Designing a minibinder for a Pedobacter response regulator receiver domain-containing protein

The target's sequence: MEKVEILVVGCNPEILAVILRLINANEQWNATGAASYAETIDFLQSGTYSLLLLGAGLAEDEETGLRDFASANFPDLKIVDHFGGGSGLLFAEIYQALT

The starting binder's sequence: SKGEKVWDKYEKKIKKEFPEVKSKFKDFEKYKIEIIESMGNVKLMLKVAKKFLKELIKALEKNGIKDNEYKEILNEFMEEMMKAPNQ

In silico complex, binder last:
């Protein structure tokens, strides 16, 4: 049925895999992973997402560029930093952004 | 209430899995009360739930319990709390 599409950006493949597994365990959500700035742009342009989770590993100017690109081109997309806390807060952060 | 049932379920699970933080739940009683009182306001409930989880994580980490050990149970708690207001 209809799922909330979440794009997760993270340059560490092991950390990214953990986040994707946690999100996809929720039947209402579907997580897609992007490992770079360029891949994130590609996914944003080829799919439709409700939430962009910005993880660790992007340079500061890349993160700023993504926020600017996403805000300019996808005004309904919610953008959230996740990687400041542990994975135990992940669902709380997602629910807060979507509510 | 369904929110109280979810809290009691996860308090029990957390105390069983992480007995090191068992006594801290006296300090967390205020969060239980605030969460249950806020079940009609999802944004407020989320704010209080996040504050509770941050303090719980602090206690777990202080006792040497790492993210990999507690992340699933804490996210399950949040998922179940989000289901409770719909009733």
């Amino acid at each position: 049925m209809e799922k909330v599409e979440i794009l997760v950006v993270g340059c560490n493949p092991e950390i990214l895999a953990v986040i994707l597994r946690l999100i996809n365990a929720n039947e209402q959500w579907n997580a897609t992973g992007a490992a770079s700035y360029a891949e994130t742009i590609d996914f944003l342009q080829s799919g439709t997402y409700s939430l962009l989770l910005l993880g660790a590993g992007l340079a500061e100017d890349e993160e700023t560029g993504l926020r600017d690109f996403a805000s300019a081109n996808f005004p309904d997309l919610k953008i959230v930093d996740h990687f400041g806390g542990g994975s135990g807060l992940l669902f709380a952060e997602i629910y807060q952004a979507l509510t | 209430s369904k929110g109280e049932k979810v809290w009691d379920k996860y308090e029990k699970k957390i105390k069983k899995e992480f007995p090191e933080v068992k006594s801290k739940f006296k300090d967390f009683e205020k969060y239980k009360i605030e969460i249950i009182e806020s079940m009609g306001n999802v944004k407020l409930m989320l704010k209080v739930a996040k504050k509770f989880l941050k303090e719980l994580i602090k206690a777990l980490e202080k006792n040497g319990i790492k993210d990999n050990e507690y992340k699933e149970i804490l996210n399950e708690f949040m998922e179940e709390m989000m289901k409770a207001p719909n009733q």

All structures and outcomes described here are a model's predictions, unverified by experiment.

We begin with N to R at position 75, in the binder's fourth helix. N75 hydrogen-bonds to the backbone of target S87 and F91 and rests against G88 and F91. Does this mutant show enhanced predicted affinity over the starting design? No, it is greatly diminished, and no reliable bound structure emerges. Arginine is probably too long for a place so near the target's backbone.

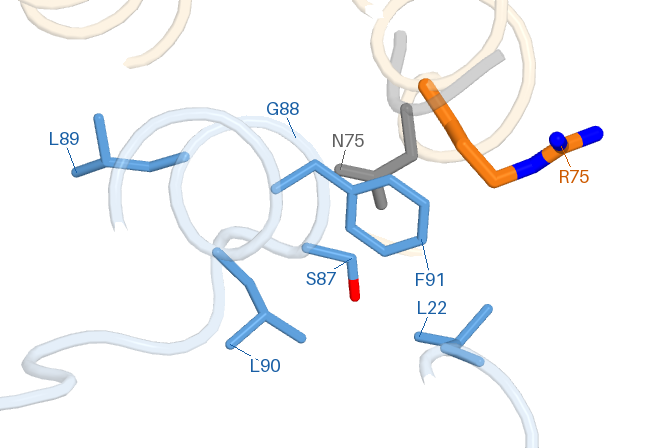
N to R at binder position 75 near target S87, G88 and F91, with the old side chain gray, the new one orange and target residues blue. Here and below, any dashes link polar atoms that lie close in one sampled model; the text goes by what most predictions agree on, which may be fewer bonds.

Take E to A at position 79, one turn along, where the glutamate lies against target F91. Does the mutant lose predicted affinity? No, it gains, and becomes the running best. Alanine still touches F91, and a small nonpolar group plausibly suits that ring better than a charged one.

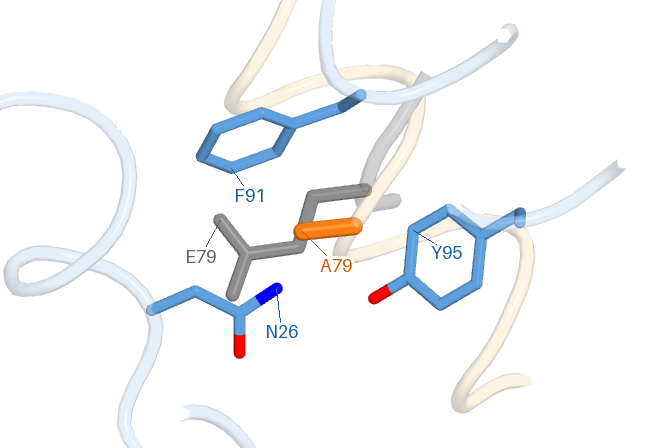
E to A at position 79, with target N26, F91 and Y95.

In the binder's third helix, K50 forms a salt bridge with target E93 and a hydrogen bond to Q96. Could you tell me whether K to N at position 50 is likely to hurt the interaction? Yes, it is predicted to hurt badly, leaving no trustworthy pose. Asparagine has neither lysine's reach nor its charge, and both may matter.

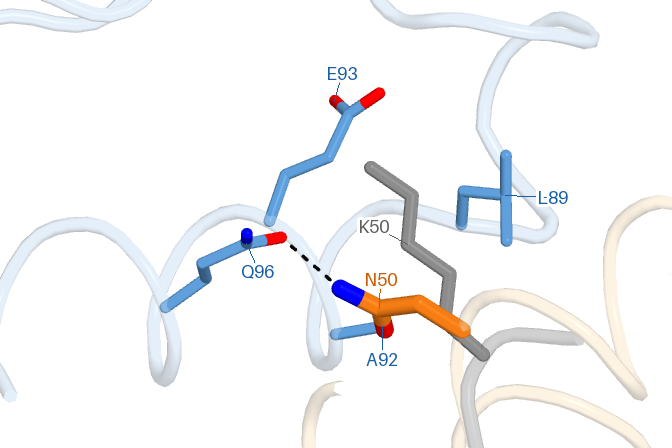
K to N at position 50, with target E93 and Q96.

Return to binder N75 and its hydrogen bonds to the target's backbone. Does N to D at position 75 sacrifice binding strength? Yes, predicted strength falls steeply, and the model cannot place the binder with confidence. Aspartate is about the same size but cannot donate a hydrogen bond, suggesting that the amide itself matters.

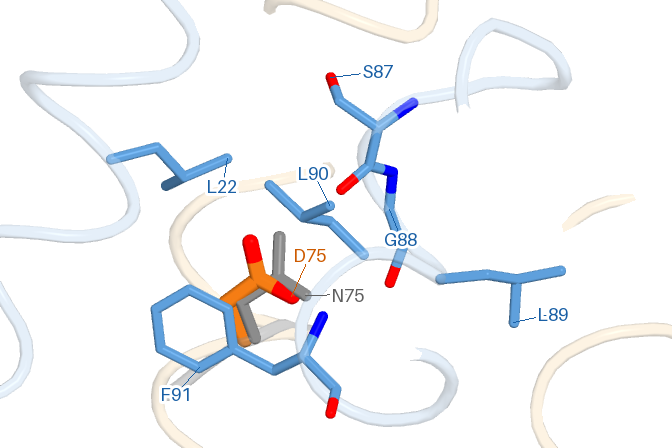
N to D at position 75, laid onto the earlier design's pose, with target S87, G88 and F91.

Now consider K to H at position 50, replacing the lysine that reaches target E93 and Q96. Is predicted affinity enhanced over the running best? No, it is sharply diminished. Histidine keeps the bond to Q96 and meets target L89 and A92, but the salt bridge goes, as does binder I57's contact with target G88. A short, mostly neutral ring seems a poor substitute for a long, charged chain.

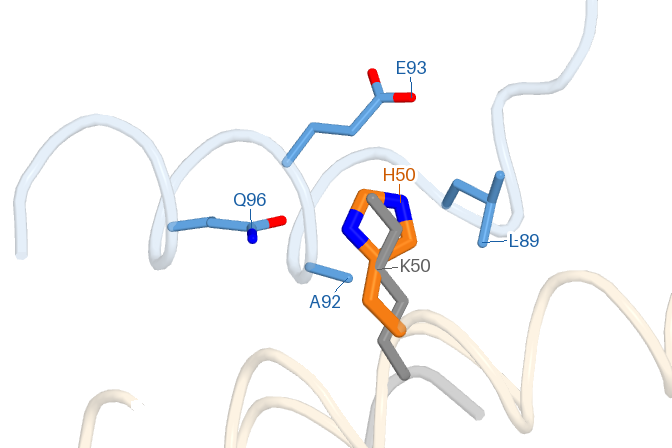
K to H at position 50, with target L89, A92, E93 and Q96.

Binder D67, in the fourth helix, grips a target loop: it touches G86 and hydrogen-bonds to S87 and to the backbone of S87 and G88. With D to T at position 67, is predicted affinity lost? Yes, a great deal, and no dependable complex is found. A lone hydroxyl probably cannot replace a carboxylate that accepts several hydrogen bonds at once.

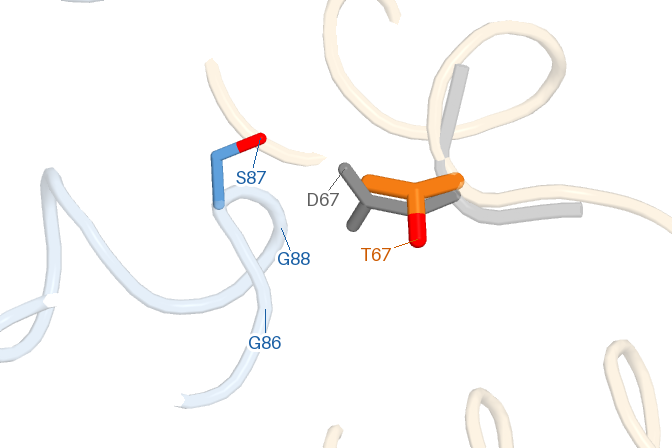
D to T at position 67, laid onto the earlier design's pose, with target G86, S87 and G88.

Farther along that helix, M82 leans on target Y95. Would you expect M to V at position 82 to hurt the interaction? No, it is predicted to stay about the same, so we keep methionine. Valine also reaches Y95. Elsewhere, binder K50 gains target A92 and binder E72 pairs with target R21, while binder I57 loses target G88. Either nonpolar side chain appears adequate here.

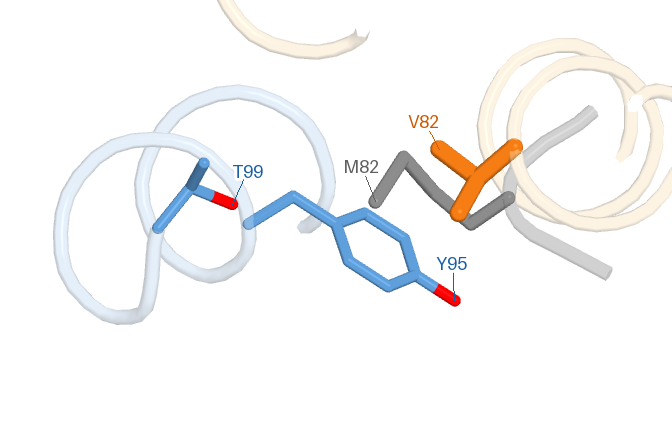
M to V at position 82, with target Y95 and T99.

Binder A79 sits against target F91. Does A to I at position 79 sacrifice strength? Yes, the predicted loss is large. Isoleucine still touches F91, so the contacts alone do not explain it. There may be room for only a small group.

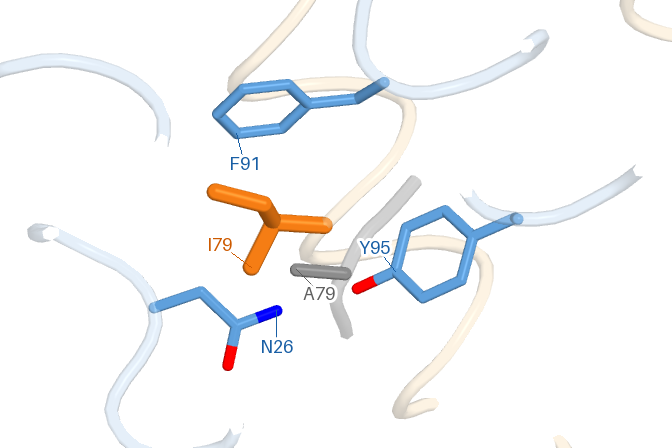
A to I at position 79, with target N26, F91 and Y95.

Next door, binder M78 nestles among F91, A92 and Y95 on the target's helix. Does M to I at position 78 enhance predicted affinity? Yes, it does, and this mutation joins A79 in the running best. Isoleucine touches the same residues, while binder K50 gains target A92 and binder L46 loses target T99. Perhaps the compact, less flexible side chain fits this nonpolar patch more snugly.

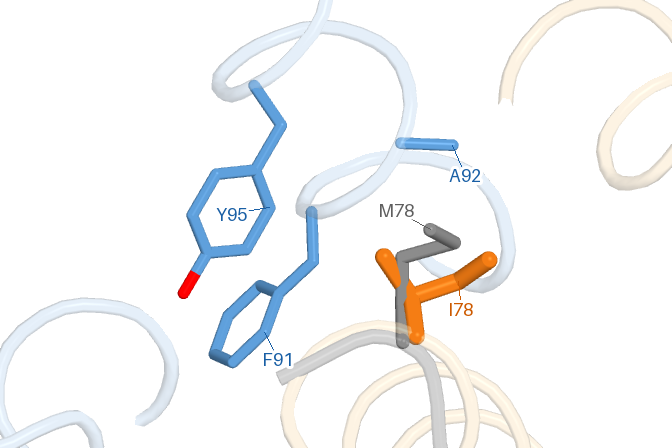
M to I at position 78, with target F91, A92 and Y95.

In the third helix, binder L46 rests on target Y95. Does L to M at position 46 cost affinity? Yes, the model predicts a heavy loss. Yet methionine touches target A92 and Q96 as well as Y95, and binder K71 picks up target L22. Leucine's particular shape may matter more than wider contact.

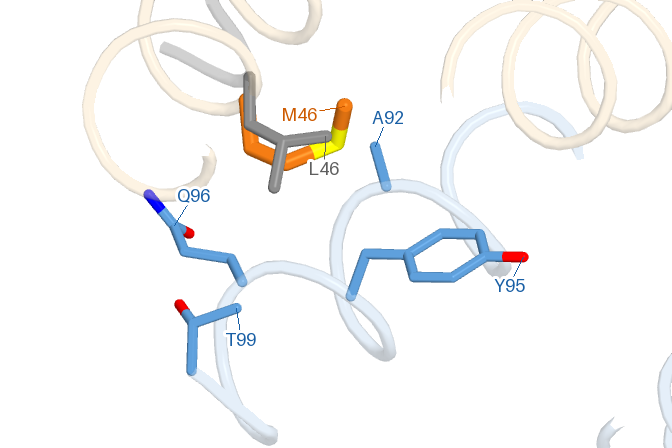
L to M at position 46, with target A92, Y95 and Q96.

In the running best, K50 now lies against target A92 and hydrogen-bonds to Q96, without the earlier salt bridge. Can you say whether K to V at position 50 is likely to hurt? Yes, predicted binding weakens. Valine only grazes A92 and Q96, and binder I57 loses target G88. A short side chain with no polar tip presumably cannot do lysine's work.

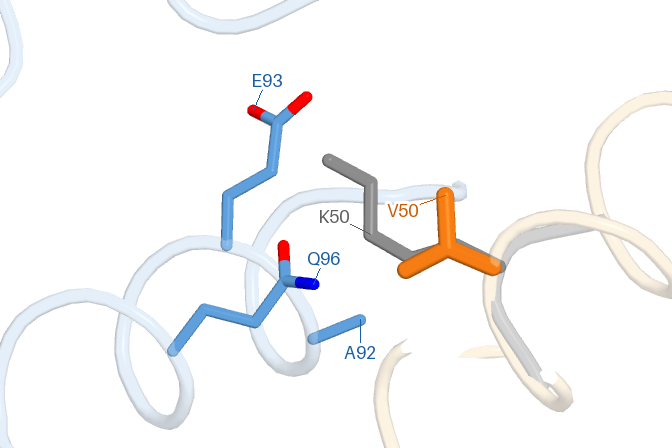
K to V at position 50, with target A92, E93 and Q96.

Binder K71, in the fourth helix, touches target V18 and S87, with its positive charge close to that of target R21. Does K to F at position 71 sacrifice strength? Yes, predicted strength declines. The ring keeps both contacts and adds target L22, and binder L74 gains target G88. However, binder D67 loses its bond to G88's backbone and binder V42 parts from target T99. The ring's bulk may offset the benefit of removing the charge.

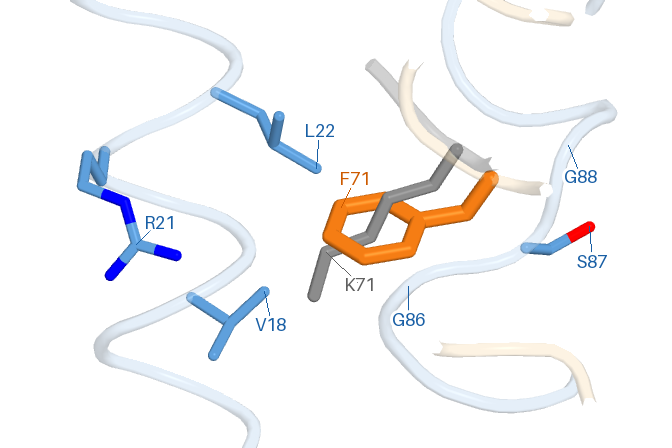
K to F at position 71, with target V18, R21, L22 and S87.

What about K to A at position 71, replacing that same lysine beside target V18, R21 and S87? Is predicted affinity enhanced? Yes, and the running best now carries A71, I78 and A79. Alanine touches only S87. Binder D67 settles against S87 too, though it again loses the bond to G88, so that loss alone is unlikely to explain phenylalanine's result. Alanine probably relieves the repulsion from R21 without adding bulk.

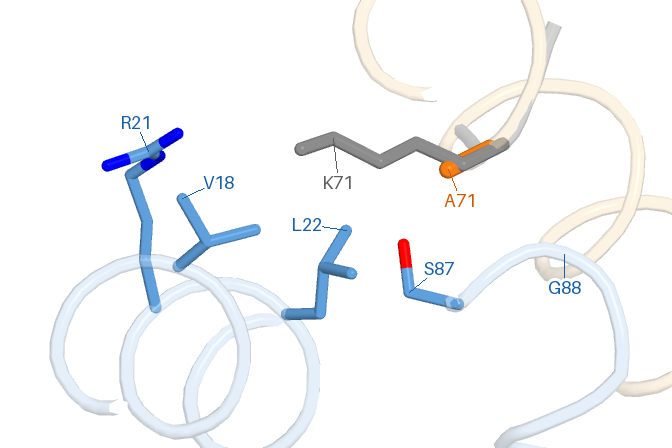
K to A at position 71, with target V18, R21 and S87.

Binder K47, in the third helix, only brushes target Q96. Does K to T at position 47 lose affinity? No, predicted affinity is roughly preserved, and the lysine stays. Threonine's contact with Q96 is just as faint, so this position seems to contribute little.

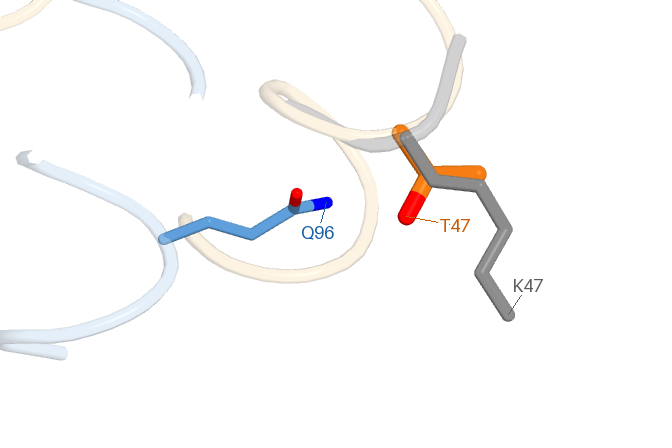
K to T at position 47, with target Q96.

Its neighbor L46 now contacts both Y95 and Q96 of the target. Could you tell me whether L to A at position 46 is likely to do harm? Yes, severe harm is predicted. Alanine keeps Q96 but loses Y95, and new contacts from binder V42 to target Y95 and binder K50 to target E93 do not compensate. Together with methionine's result, this suggests that the site needs leucine's size and shape.

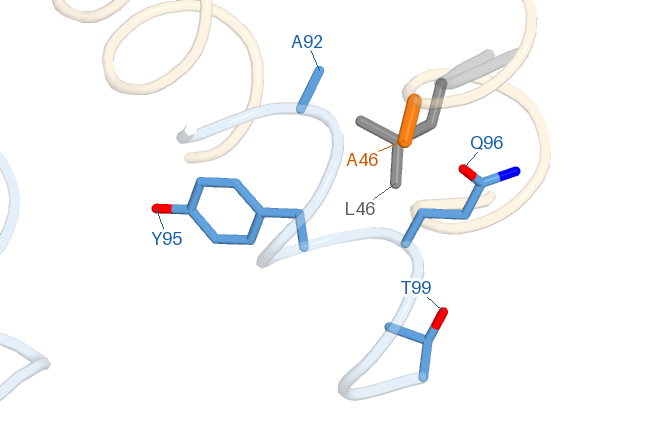
L to A at position 46, with target Y95 and Q96.

Binder D67 lies against target G86 and S87, hydrogen-bonding to both the side chain and backbone of S87. Does D to Y at position 67 sacrifice strength? Yes, much of the predicted strength is lost. Tyrosine adds target I15 and V18 and keeps a bond to S87, but loses the one to its backbone. Binder E72 gains target L22, while binder A71 leaves S87. As with threonine, the loop appears to miss the carboxylate.

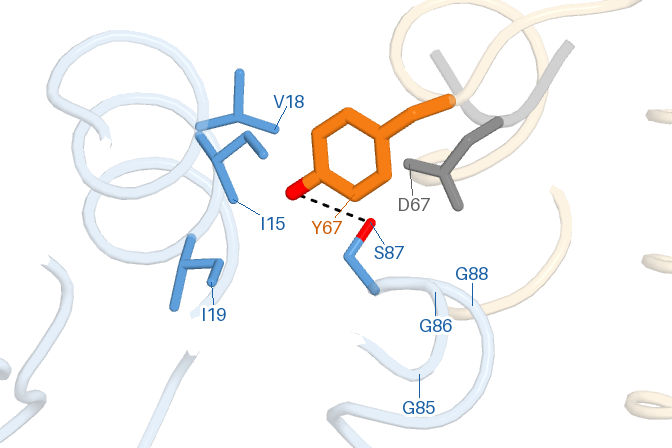
D to Y at position 67, with target I15, V18, G86 and S87.

Consider A to P at position 79, where alanine touches target F91. Does this mutant have enhanced predicted affinity? No, it is diminished. Proline touches target F91 and Y95, and binder L46 regains target T99, but binder I78 loses F91. Proline lacks the backbone NH that a helix relies on, so it may distort this stretch.

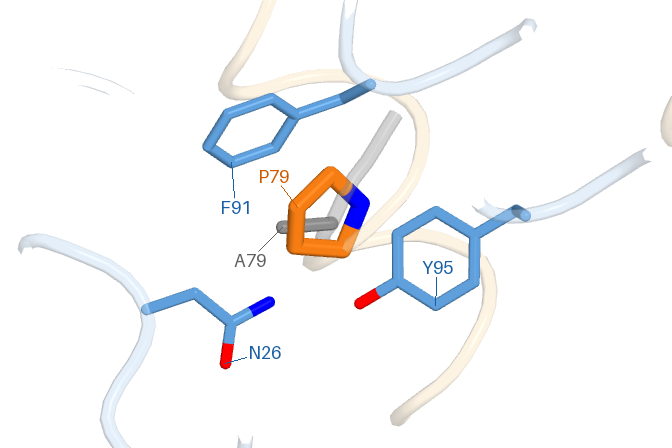
A to P at position 79, with target F91 and Y95.

Suppose we reverse a charge with K to E at position 50, where lysine contacts target A92 and Q96. Is affinity lost? Yes, the predicted drop is steep. Glutamate keeps the hydrogen bond to Q96, and binder D67 recovers its bond to the backbone of target G88. But the A92 contact is gone, and the new negative charge sits near target E93, which probably repels it.

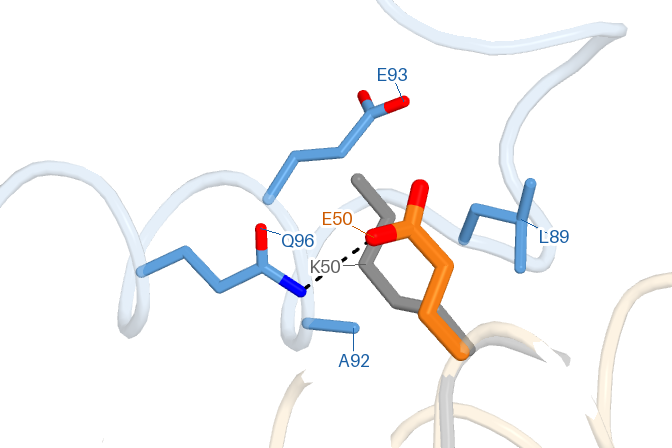
K to E at position 50, with target A92, E93 and Q96.

Binder I78 sits among target F91, A92 and Y95. Would you expect I to F at position 78 to hurt the interaction? Yes, the model has it hurting badly. Phenylalanine touches the same residues, and salt bridges even form from binder K50 to target E93 and binder E72 to target R21. The contacts offer no clear explanation, though the ring may be too large.

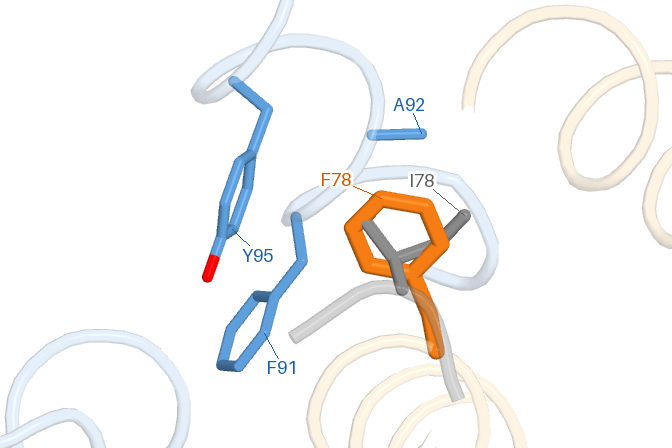
I to F at position 78, with target F91, A92 and Y95.

The overall best therefore combines E to A at position 79, M to I at position 78 and K to A at position 71. It is predicted to bind far better than the starting design, with a confidently modelled interface.

Its sequence: SKGEKVWDKYEKKIKKEFPEVKSKFKDFEKYKIEIIESMGNVKLMLKVAKKFLKELIKALEKNGIKDNEYAEILNEFIAEMMKAPNQ

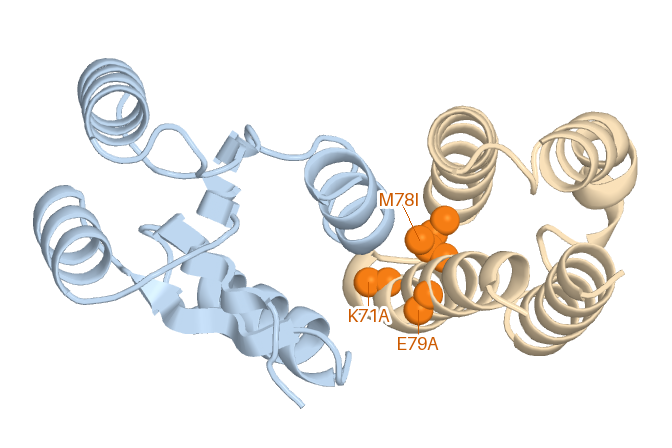
The whole final complex, with the target pale blue, the binder pale orange and the side chains that differ from the start as orange spheres.

So what does this target want from a binder? The predictions favor two helices laid against its loop at G86 to G88 and the helix that follows. At the loop end, they favor short polar side chains: aspartate at binder position 67 to hold target S87, and asparagine at 75 to bond with the backbone of target S87, L90 and F91. Binder position 50 does best with lysine, which crosses target A92 to reach Q96 near the acidic E93.

The nonpolar contacts seem to depend on fit. The model prefers leucine at binder position 46 against target Y95 and Q96, isoleucine at 78 among target F91, A92 and Y95, and alanine at both 71 and 79. Binder position 82 accepts methionine or valine, and 47 lysine or threonine. Binder V42 and K43 on target T99, and binder L53, K54 and I57 on target L89, complete the interface, but were not varied.

The predictions argue against replacing the polar anchors, putting a positive charge at position 71 near target R21 or a negative one at 50 near target E93, and using aromatic rings at 67, 71 or 78, or isoleucine or proline at 79. On this surface, touching more of the target is no guarantee of stronger predicted binding.